Student: The target is aspartate kinase from Crocinitomicaceae, possibly a single domain of it.

Target sequence: MKSLSKLIEEVIDDTPFVRESLSEGLINTSALARKIKPELEGITKKTIKESTIVMAISRLPLSKQDSIKNKIKNIVGGIGDFVVRSNLTKYTYKNYQGISANQAVFLKKIESVNDSFYTVSRGINETTLIVNAQLSGVLEENMDKNELLSMNKNLSAITLKLPSANVQTEGVYYFILRKLAWKSISLEEVISTTNEFTIVVQSSVVSKAFEVLANLNDMNL

Starting nanobody: QVQLVESGGGLVQPGGSLRLSCAASGSSENLDQVGWYRQAPGKQRELVAHISSKDATLYADSVKGRFTISRDNAKNTVYLQMNSLKPEDTAVYYCNERRYVPGPSRGYEFSFYTSWGQGTQVTVSS

Modelled complex:
Amino acid sequence: MKSLSKLIEEVIDDTPFVRESLSEGLINTSALARKIKPELEGITKKTIKESTIVMAISRLPLSKQDSIKNKIKNIVGGIGDFVVRSNLTKYTYKNYQGISANQAVFLKKIESVNDSFYTVSRGINETTLIVNAQLSGVLEENMDKNELLSMNKNLSAITLKLPSANVQTEGVYYFILRKLAWKSISLEEVISTTNEFTIVVQSSVVSKAFEVLANLNDMNL
Amino acid sequence: QVQLVESGGGLVQPGGSLRLSCAASGSSENLDQVGWYRQAPGKQRELVAHISSKDATLYADSVKGRFTISRDNAKNTVYLQMNSLKPEDTAVYYCNERRYVPGPSRGYEFSFYTSWGQGTQVTVSS
């Protein structure tokens, strides 16, 4: 059976930012103890005094949360070049029979087009394509228009390079996306590869979105 | 009201260079967040380069490696150095500034102020 101190540490670490806020003196320890008491009593099947929980929280080694926070800071500090592409259109189709064959014809037709840009995300029931607006005519000619679920024009994509260490670091995408959300930036799409993170936004807010991304090193959330 | 003045456009041969300037008049404060946009005939205006309030830079994929945005606070001017120019770079180039301004005395609100220049023509022809 785990010690009560180990259980309290696990319950606290299941809630984002609690250990960090404790280290900054931002949490009322008695209030936290009252909040987690029912969960601890449910796990242990025993009544636990609030004072026992308060004492365990006060003994918690607060420096341990620095490992994940420091890894995120290092990754954010190592973000590479930013690139923007404008005049994008997003198409979403049902995964109809023949969609892959139609997509192959489209790709062959754009093979020689200079500065072509496209991305494809095939899900279980639908496929989303994002293309330069100049390719929209070719795409629409080759895809079944009766299966189109949505279309959204006047989009811009910002791509940033993440250091390779991001692959092994939990919470990097959450940190980036949370910052964008707190600045009220609506995302049309999020696209990622191993070392690239791309957001797609309405072109009218692209400069605002870039300012948020450029200031990710400011850890004052 | 701040007025932005673009200069440095003109006619150039492919492979040539131009340096665009964006200067503010009627303001005692340095330029803040500055973007260069371009609009070719029959196309929509697109962001070409942006310099953030902290001098981070963003470039369109089509110009990365050829164009450089920079700031000179002593002259209160933002530059776009355009090298290795191609015919597809032909457009009217616009300077845009976005800055934070303290709002009126209502307490909870802050205003963003956006200014556009009138544009400068860049023509790249063989």
């Amino acid at each position: 059976m785990k010690s009560l101190s180990k259980l309290i540490e696990e319950v606290i670490d299941d809630t984002p930012f609690v250990r960090e806020s404790l280290s900054e003196g931002l949490i009322n320890t008695s209030a936290l103890a009252r909040k987690i008491k029912p969960e601890l009593e449910g796990i242990t099947k025993k009544t636990i005094k609030e004072s026992t929980i308060v004492m365990a929280i006060s003994r918690l080694p607060l420096s341990k949360q620095d490992s994940i926070k420091n890894k995120i800071k290092n990754i954010v500090g190592g973000i590479g070049d930013f690139v923007v592409r404008s005049n994008l259109t997003k198409y979403t189709y049902k995964n109809y029979q023949g969609i892959s064959a139609n997509q192959a014809v489209f790709l062959k037709k754009i093979e020689s087009v200079n500065d072509s840009f496209y991305t494809v995300s095939r899900g279980i029931n639908e496929t989303t394509l994002i293309v330069n607006a100049q390719l929209s005519g070719v795409l629409e000619e080759n895809m079944d228009k009766n299966e189109l679920l949505s279309m959204n024009k006047n989009l811009s994509a910002i791509t940033l390079k993440l250091p390779s260490a991001n692959v092994q670091t939990e919470g990097v995408y959450y940190f980036i996306l949370r910052k964008l959300a707190w600045k009220s930036i609506s995302l049309e799409e999020v696209i990622s590869t191993t070392n690239e993170f791309t957001i797609v936004v309405q072109s009218s807010v692209v400069s605002k979105a870039f300012e948020v991304l450029a200031n990710l090193n400011d850890m004052n959330l | 009201q701040v007025q932005l003045v673009e200069s440095g456009g003109g006619l150039v041969q492919p492979g040539g260079s131009l340096r665009l300037s964006c200067a503010a008049s009627g303001s005692s404060e340095n330029l803040d967040q500055v973007g260069w946009y371009r609009q070719a005939p029959g196309k929509q205006r697109e962001l070409v380069a942006h310099i953030s309030s902290k001098d981070a830079t963003l470039y369109a994929d089509s110009v990365k490696g050829r164009f450089t945005i920079s700031r000179d606070n002593a002259k209160n001017t933002v530059y776009l150095q355009m090298n290795s120019l191609k015919p597809e770079d032909t457009a009217v180039y616009y300077c845009n500034e976005r800055r934070y301004v303290p709002g009126p005395s209502r307490g909870y609100e802050f205003s963003f102020y956006t200014s556009w220049g009138q544009g400068t023509q860049v023509t790249v022809s063989s």

Tutor: Every structure and outcome here is a computer prediction, with nothing measured in a lab.

Student: Numbering each chain sequentially, with no antibody scheme, what does S52D/L58F do to the nanobody?

Tutor: It is predicted to destabilize the complex severely, leaving no reliable binding pose. Both positions are in CDR2. S52 only grazes the target's F210, E211 and A214, while L58 nestles against its hydrophobic F82, V83, V84 and F210. Aspartate might repel E211, and phenylalanine might crowd that patch, but the two effects can't be separated.

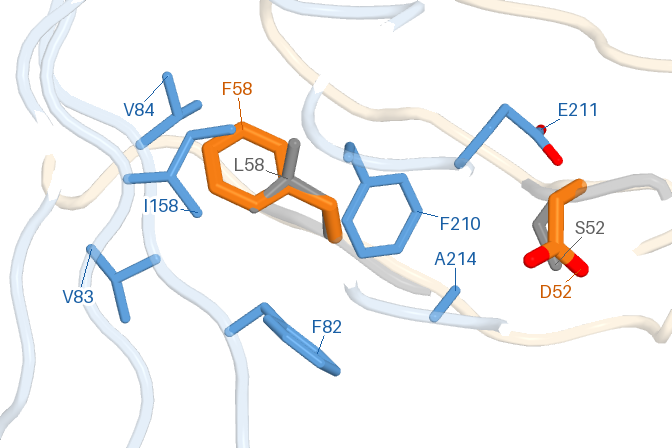
S52D/L58F laid onto the baseline pose near the target's F82, V84, F210 and E211, with old side chains gray, new ones orange and target residues blue. In every panel, a dashed line is a polar contact in that particular model; only those that persist from model to model count as bonds in the text.

Student: What about T57F/L58I?

Tutor: Computed binding drops sharply, and the mutant has no dependable pose. T57, also in CDR2, only skims the target's F82 and F210. A large ring may not fit there, or isoleucine may fill the neighboring patch less well than leucine.

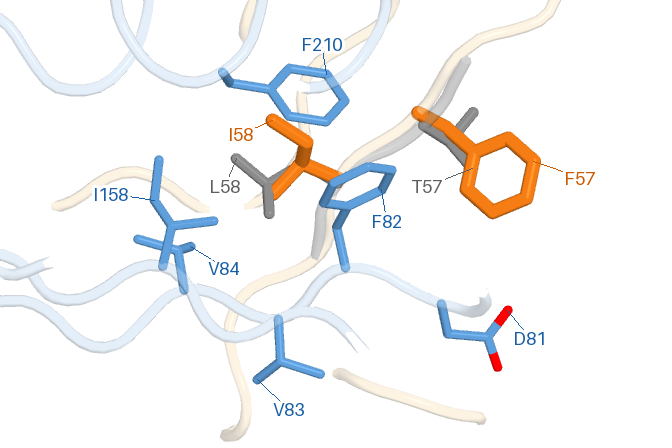
T57F/L58I laid onto the baseline pose, beside the target's F82, V83, V84 and F210.

Student: And Y108L, in CDR3?

Tutor: It ranks about level with the baseline. Neither tyrosine nor leucine holds a lasting contact with the target. The binder's framework L47 picks up a contact with the target's V206, without evident benefit, and the starting design stays.

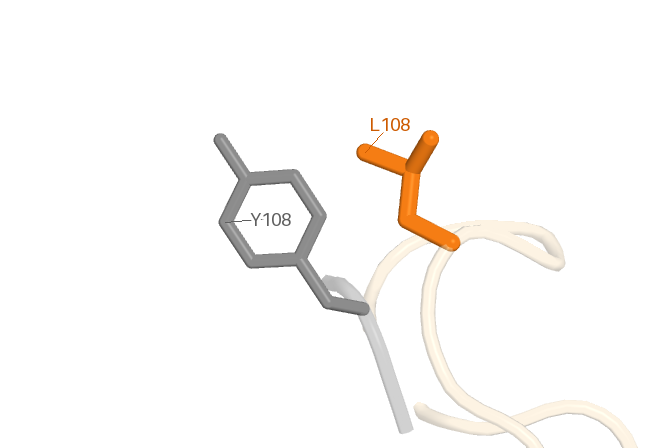
Y108L, with no target residue close enough to be drawn.

Student: How does L58V fare alone?

Tutor: It is predicted to bind far more weakly, with no trustworthy pose. Valine is still hydrophobic, but it is shorter and branches next to the backbone. I infer that the patch around the target's V84 and F210 needs leucine's reach and shape as well as its greasiness.

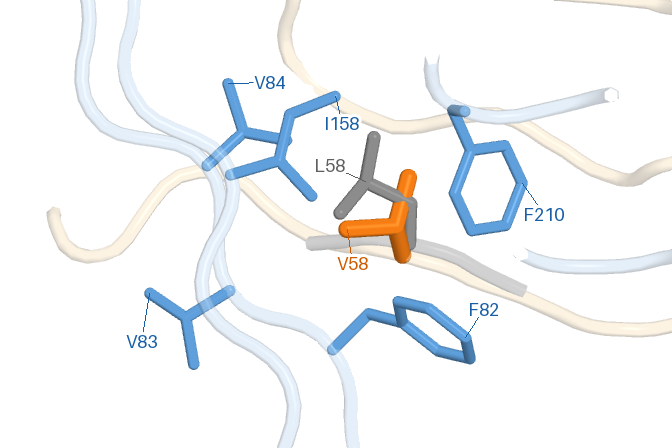
L58V among the target's F82, V83, V84, I158 and F210.

Student: What happens with H50R/S52R?

Tutor: The pair is computed to be highly unfavorable, and no clear pose emerges. H50 in CDR2 rests against the target's S207 and F210 and hydrogen-bonds to its E211. Arginine could in principle pair with that glutamate, but two such long side chains may not fit so near the target's helix.

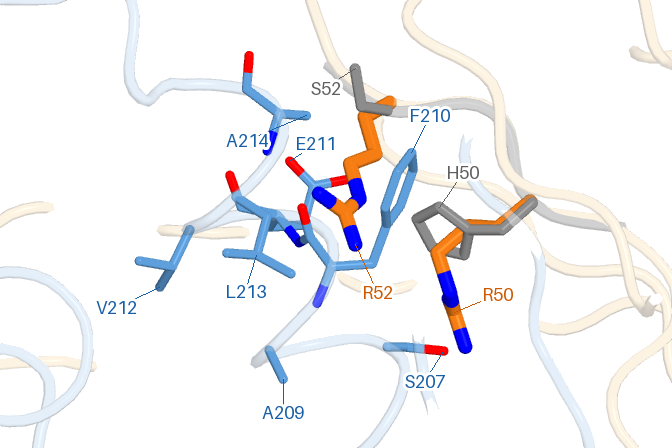
H50R/S52R laid onto the baseline pose, by the target's S207, F210, E211 and A214.

Student: What is the result for A56P/P102Y?

Tutor: This mutant ranks far lower and cannot be placed reliably on the target. A56 in CDR2 lightly touches the target's F210 and A214, whereas P102 in CDR3 has no persistent contact. Adding one proline and removing another could reshape either loop.

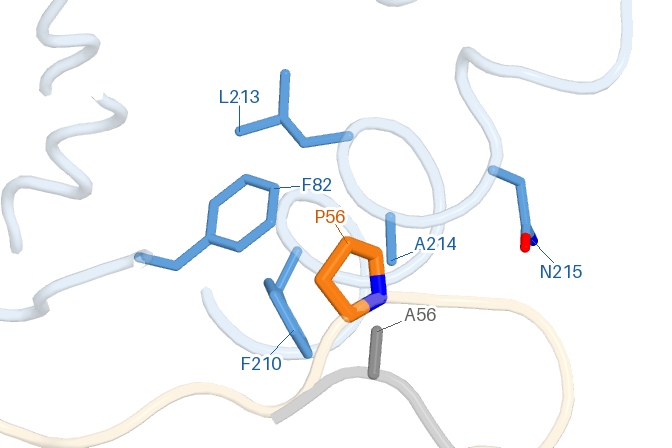
A56P laid onto the baseline pose, near the target's F82, F210 and A214.

Student: And I51Q/Y59P?

Tutor: Computed binding falls steeply, with no credible pose. In CDR2, I51 just brushes the target's E211, and Y59 forms a backbone-to-backbone hydrogen bond with V84 on a target strand. Proline lacks an amide hydrogen and restricts the backbone, so it could disrupt that pairing. The polar glutamine might also disturb the nanobody's own packing.

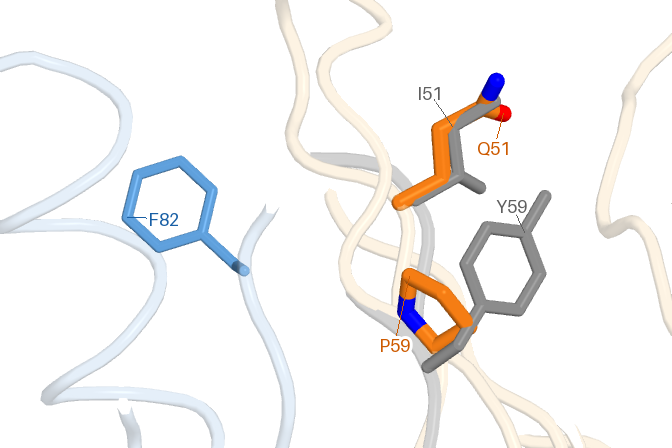
I51Q/Y59P laid onto the baseline pose, with the target's F82.

Student: What does Y59L/F110L give?

Tutor: It is predicted to bind more tightly and becomes the baseline. L59 keeps the backbone bond to the target's V84, so that bond doesn't need tyrosine. In CDR3, F110 has no regular contact, while L110 grazes the target's K183. The binder's L47 again meets V206. These small shifts don't reveal which substitution helps.

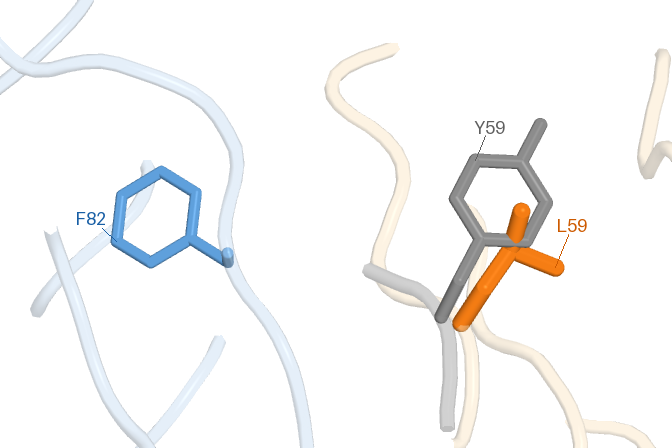
Y59L next to the target's F82.

Student: From there, what about L110R?

Tutor: Computed binding goes up, so R110 is carried forward. Leucine's faint contact with the target's K183 disappears, and arginine finds no stable partner. The contacts don't explain the gain, though a charged side chain may suit an exposed loop position better than a hydrophobic one.

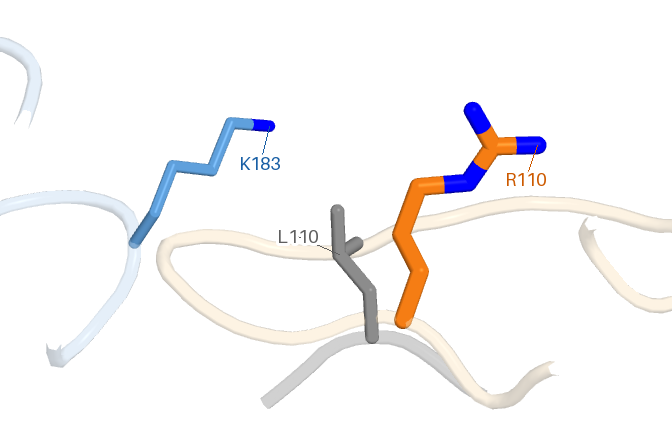
L110R with the target's K183.

Student: How does R98E/Y108L compare?

Tutor: It is predicted to destabilize the complex greatly, and no convincing pose remains. In the current baseline, CDR3's R98 lies against the target's K208, and Y108 now rests on its W182. Glutamate reverses the charge at 98 near the target's acidic E211, while leucine removes an aromatic ring. Either could matter.

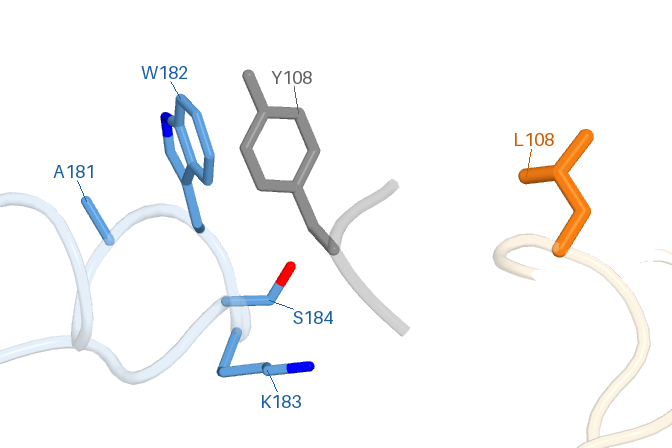
Y108L laid onto the baseline pose, by the target's W182, K183 and S184.

Student: What does A56P do by itself?

Tutor: It ranks far below the baseline, with no settled pose. A56 now sits against A214 on the target's helix. Proline probably distorts CDR2 or crowds this close approach, and it could account for the earlier A56P/P102Y result too.

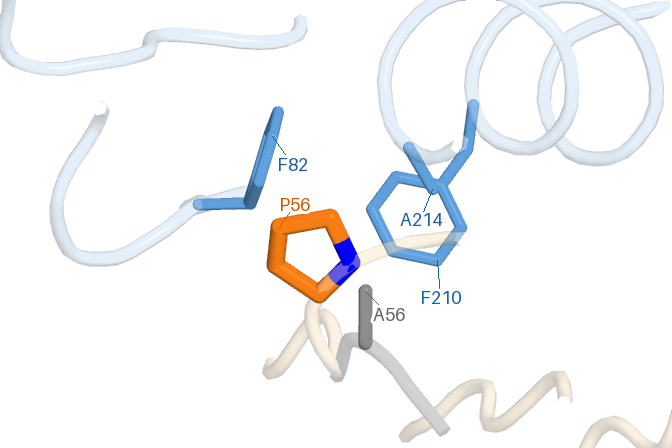
A56P laid onto the baseline pose, facing the target's F82, F210 and A214.

Student: And Y108L alone on this baseline?

Tutor: Computed binding is essentially unchanged, so the baseline keeps tyrosine. Leucine gives up the contact with the target's W182, which therefore looks dispensable. That points to R98E as the likely cause of the large drop with R98E/Y108L.

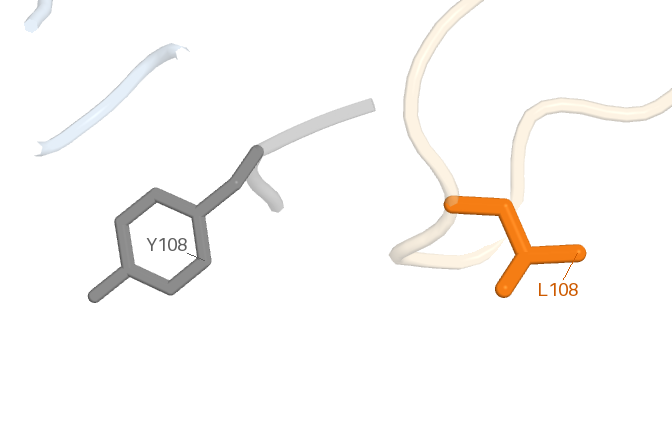
Y108L with the old binder laid onto the new pose and no target residue near enough to be drawn.

Student: What comes of Q33N/L59M?

Tutor: The pair is predicted to stabilize the complex and becomes the baseline. N33 in CDR1 touches the target's E211 as glutamine does, and M59 keeps the backbone bonds that L59 makes to the target's F82 and V84.

The differences lie elsewhere. The binder's R98 gains a salt bridge to E211 and a hydrogen bond to S207, and its Y100 also hydrogen-bonds to E211. Meanwhile its S53 loses its bonds to E211, and its K64 loses a salt bridge to D81. The shorter asparagine may let CDR3 reach E211, but neither substitution is isolated.

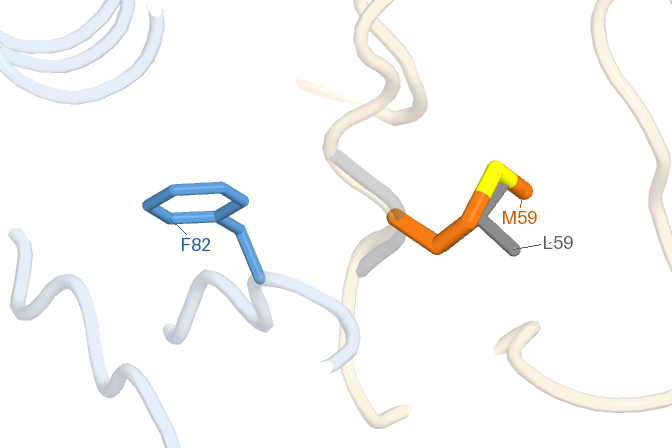
L59M beside the target's F82.

Student: What about L58I/R98N?

Tutor: It is predicted to bind more weakly, though it keeps a pose, and the baseline stands. I58 retains leucine's partners and adds the target's I158, while the binder's H50 gains packing against E211. N98 still hydrogen-bonds to S207 but loses the salt bridge to E211 and the packing on K208 and E211. Those losses plausibly outweigh the extra contacts, although isoleucine may carry its own cost.

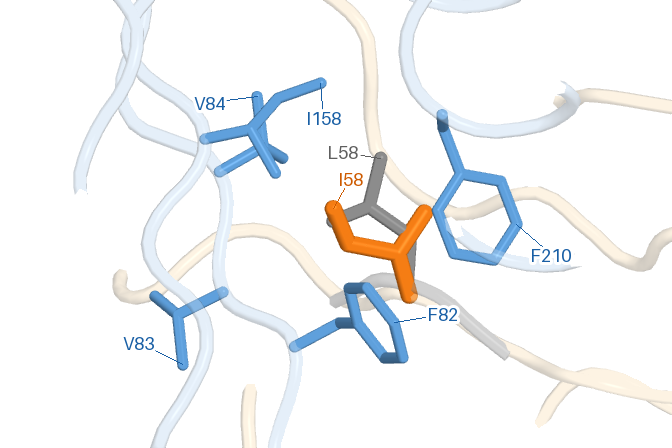
L58I among the target's F82, V83, V84, I158 and F210.

Student: And L58R?

Tutor: It is computed to be strongly unfavorable, with no reliable pose. Arginine replaces leucine's snug contacts with a long, charged side chain, which is probably costly to bury among the target's F82, V83, V84 and F210.

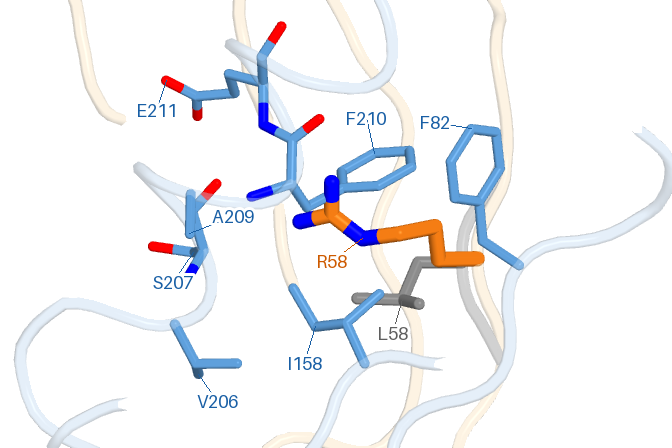
L58R laid onto the baseline pose, near the target's F82, I158, F210 and E211.

Student: Which design comes out best overall?

Tutor: The one carrying Q33N/Y59M/F110R relative to the start. It ranks far higher than the starting nanobody, and its interface is predicted with confidence.

Final sequence: QVQLVESGGGLVQPGGSLRLSCAASGSSENLDNVGWYRQAPGKQRELVAHISSKDATLMADSVKGRFTISRDNAKNTVYLQMNSLKPEDTAVYYCNERRYVPGPSRGYERSFYTSWGQGTQVTVSS

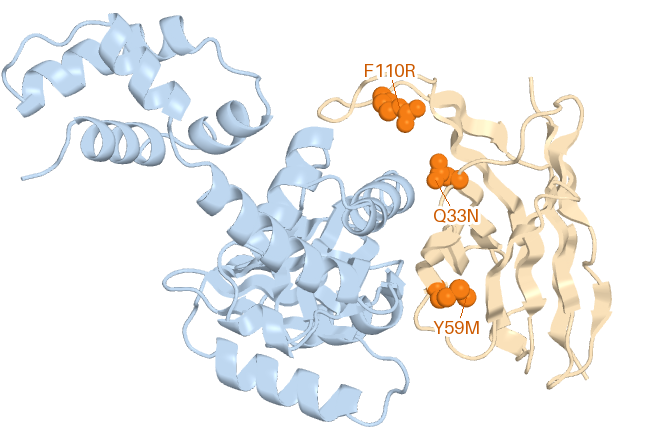
The whole final complex, with the target pale blue, the binder pale orange and the side chains that differ from the start as orange spheres.

Student: So what does this target want from a binder?

Tutor: The predictions favor leucine at binder position 58, against the target's F82, V83, V84 and F210. Every mutant replacing it ranks lower, with valine and arginine each very costly alone. Next door, position 59 pairs its backbone with the target's strand. It accepts tyrosine, leucine or methionine, with methionine in the best design. Framework D61 extends that pairing and forms a salt bridge to the target's R85.

On the helical side, the predictions favor polar and positive partners for the target's E211: H50, R98 and Y100, with N33 alongside. The binder's Y37 hydrogen-bonds to S207, its K54 pairs with D218 and its E109 with K208, though no mutant probes these three. Arginine is preferred over leucine at 110 without a lasting contact, and 108 takes tyrosine or leucine about equally well.

The predictions argue most directly against proline at 56 and a short or charged residue at 58. Less certainly, because the substitutions come in pairs, they disfavor proline at 59, charged or bulky replacements at 50, 52 and 57, and giving up the positive charge at 98.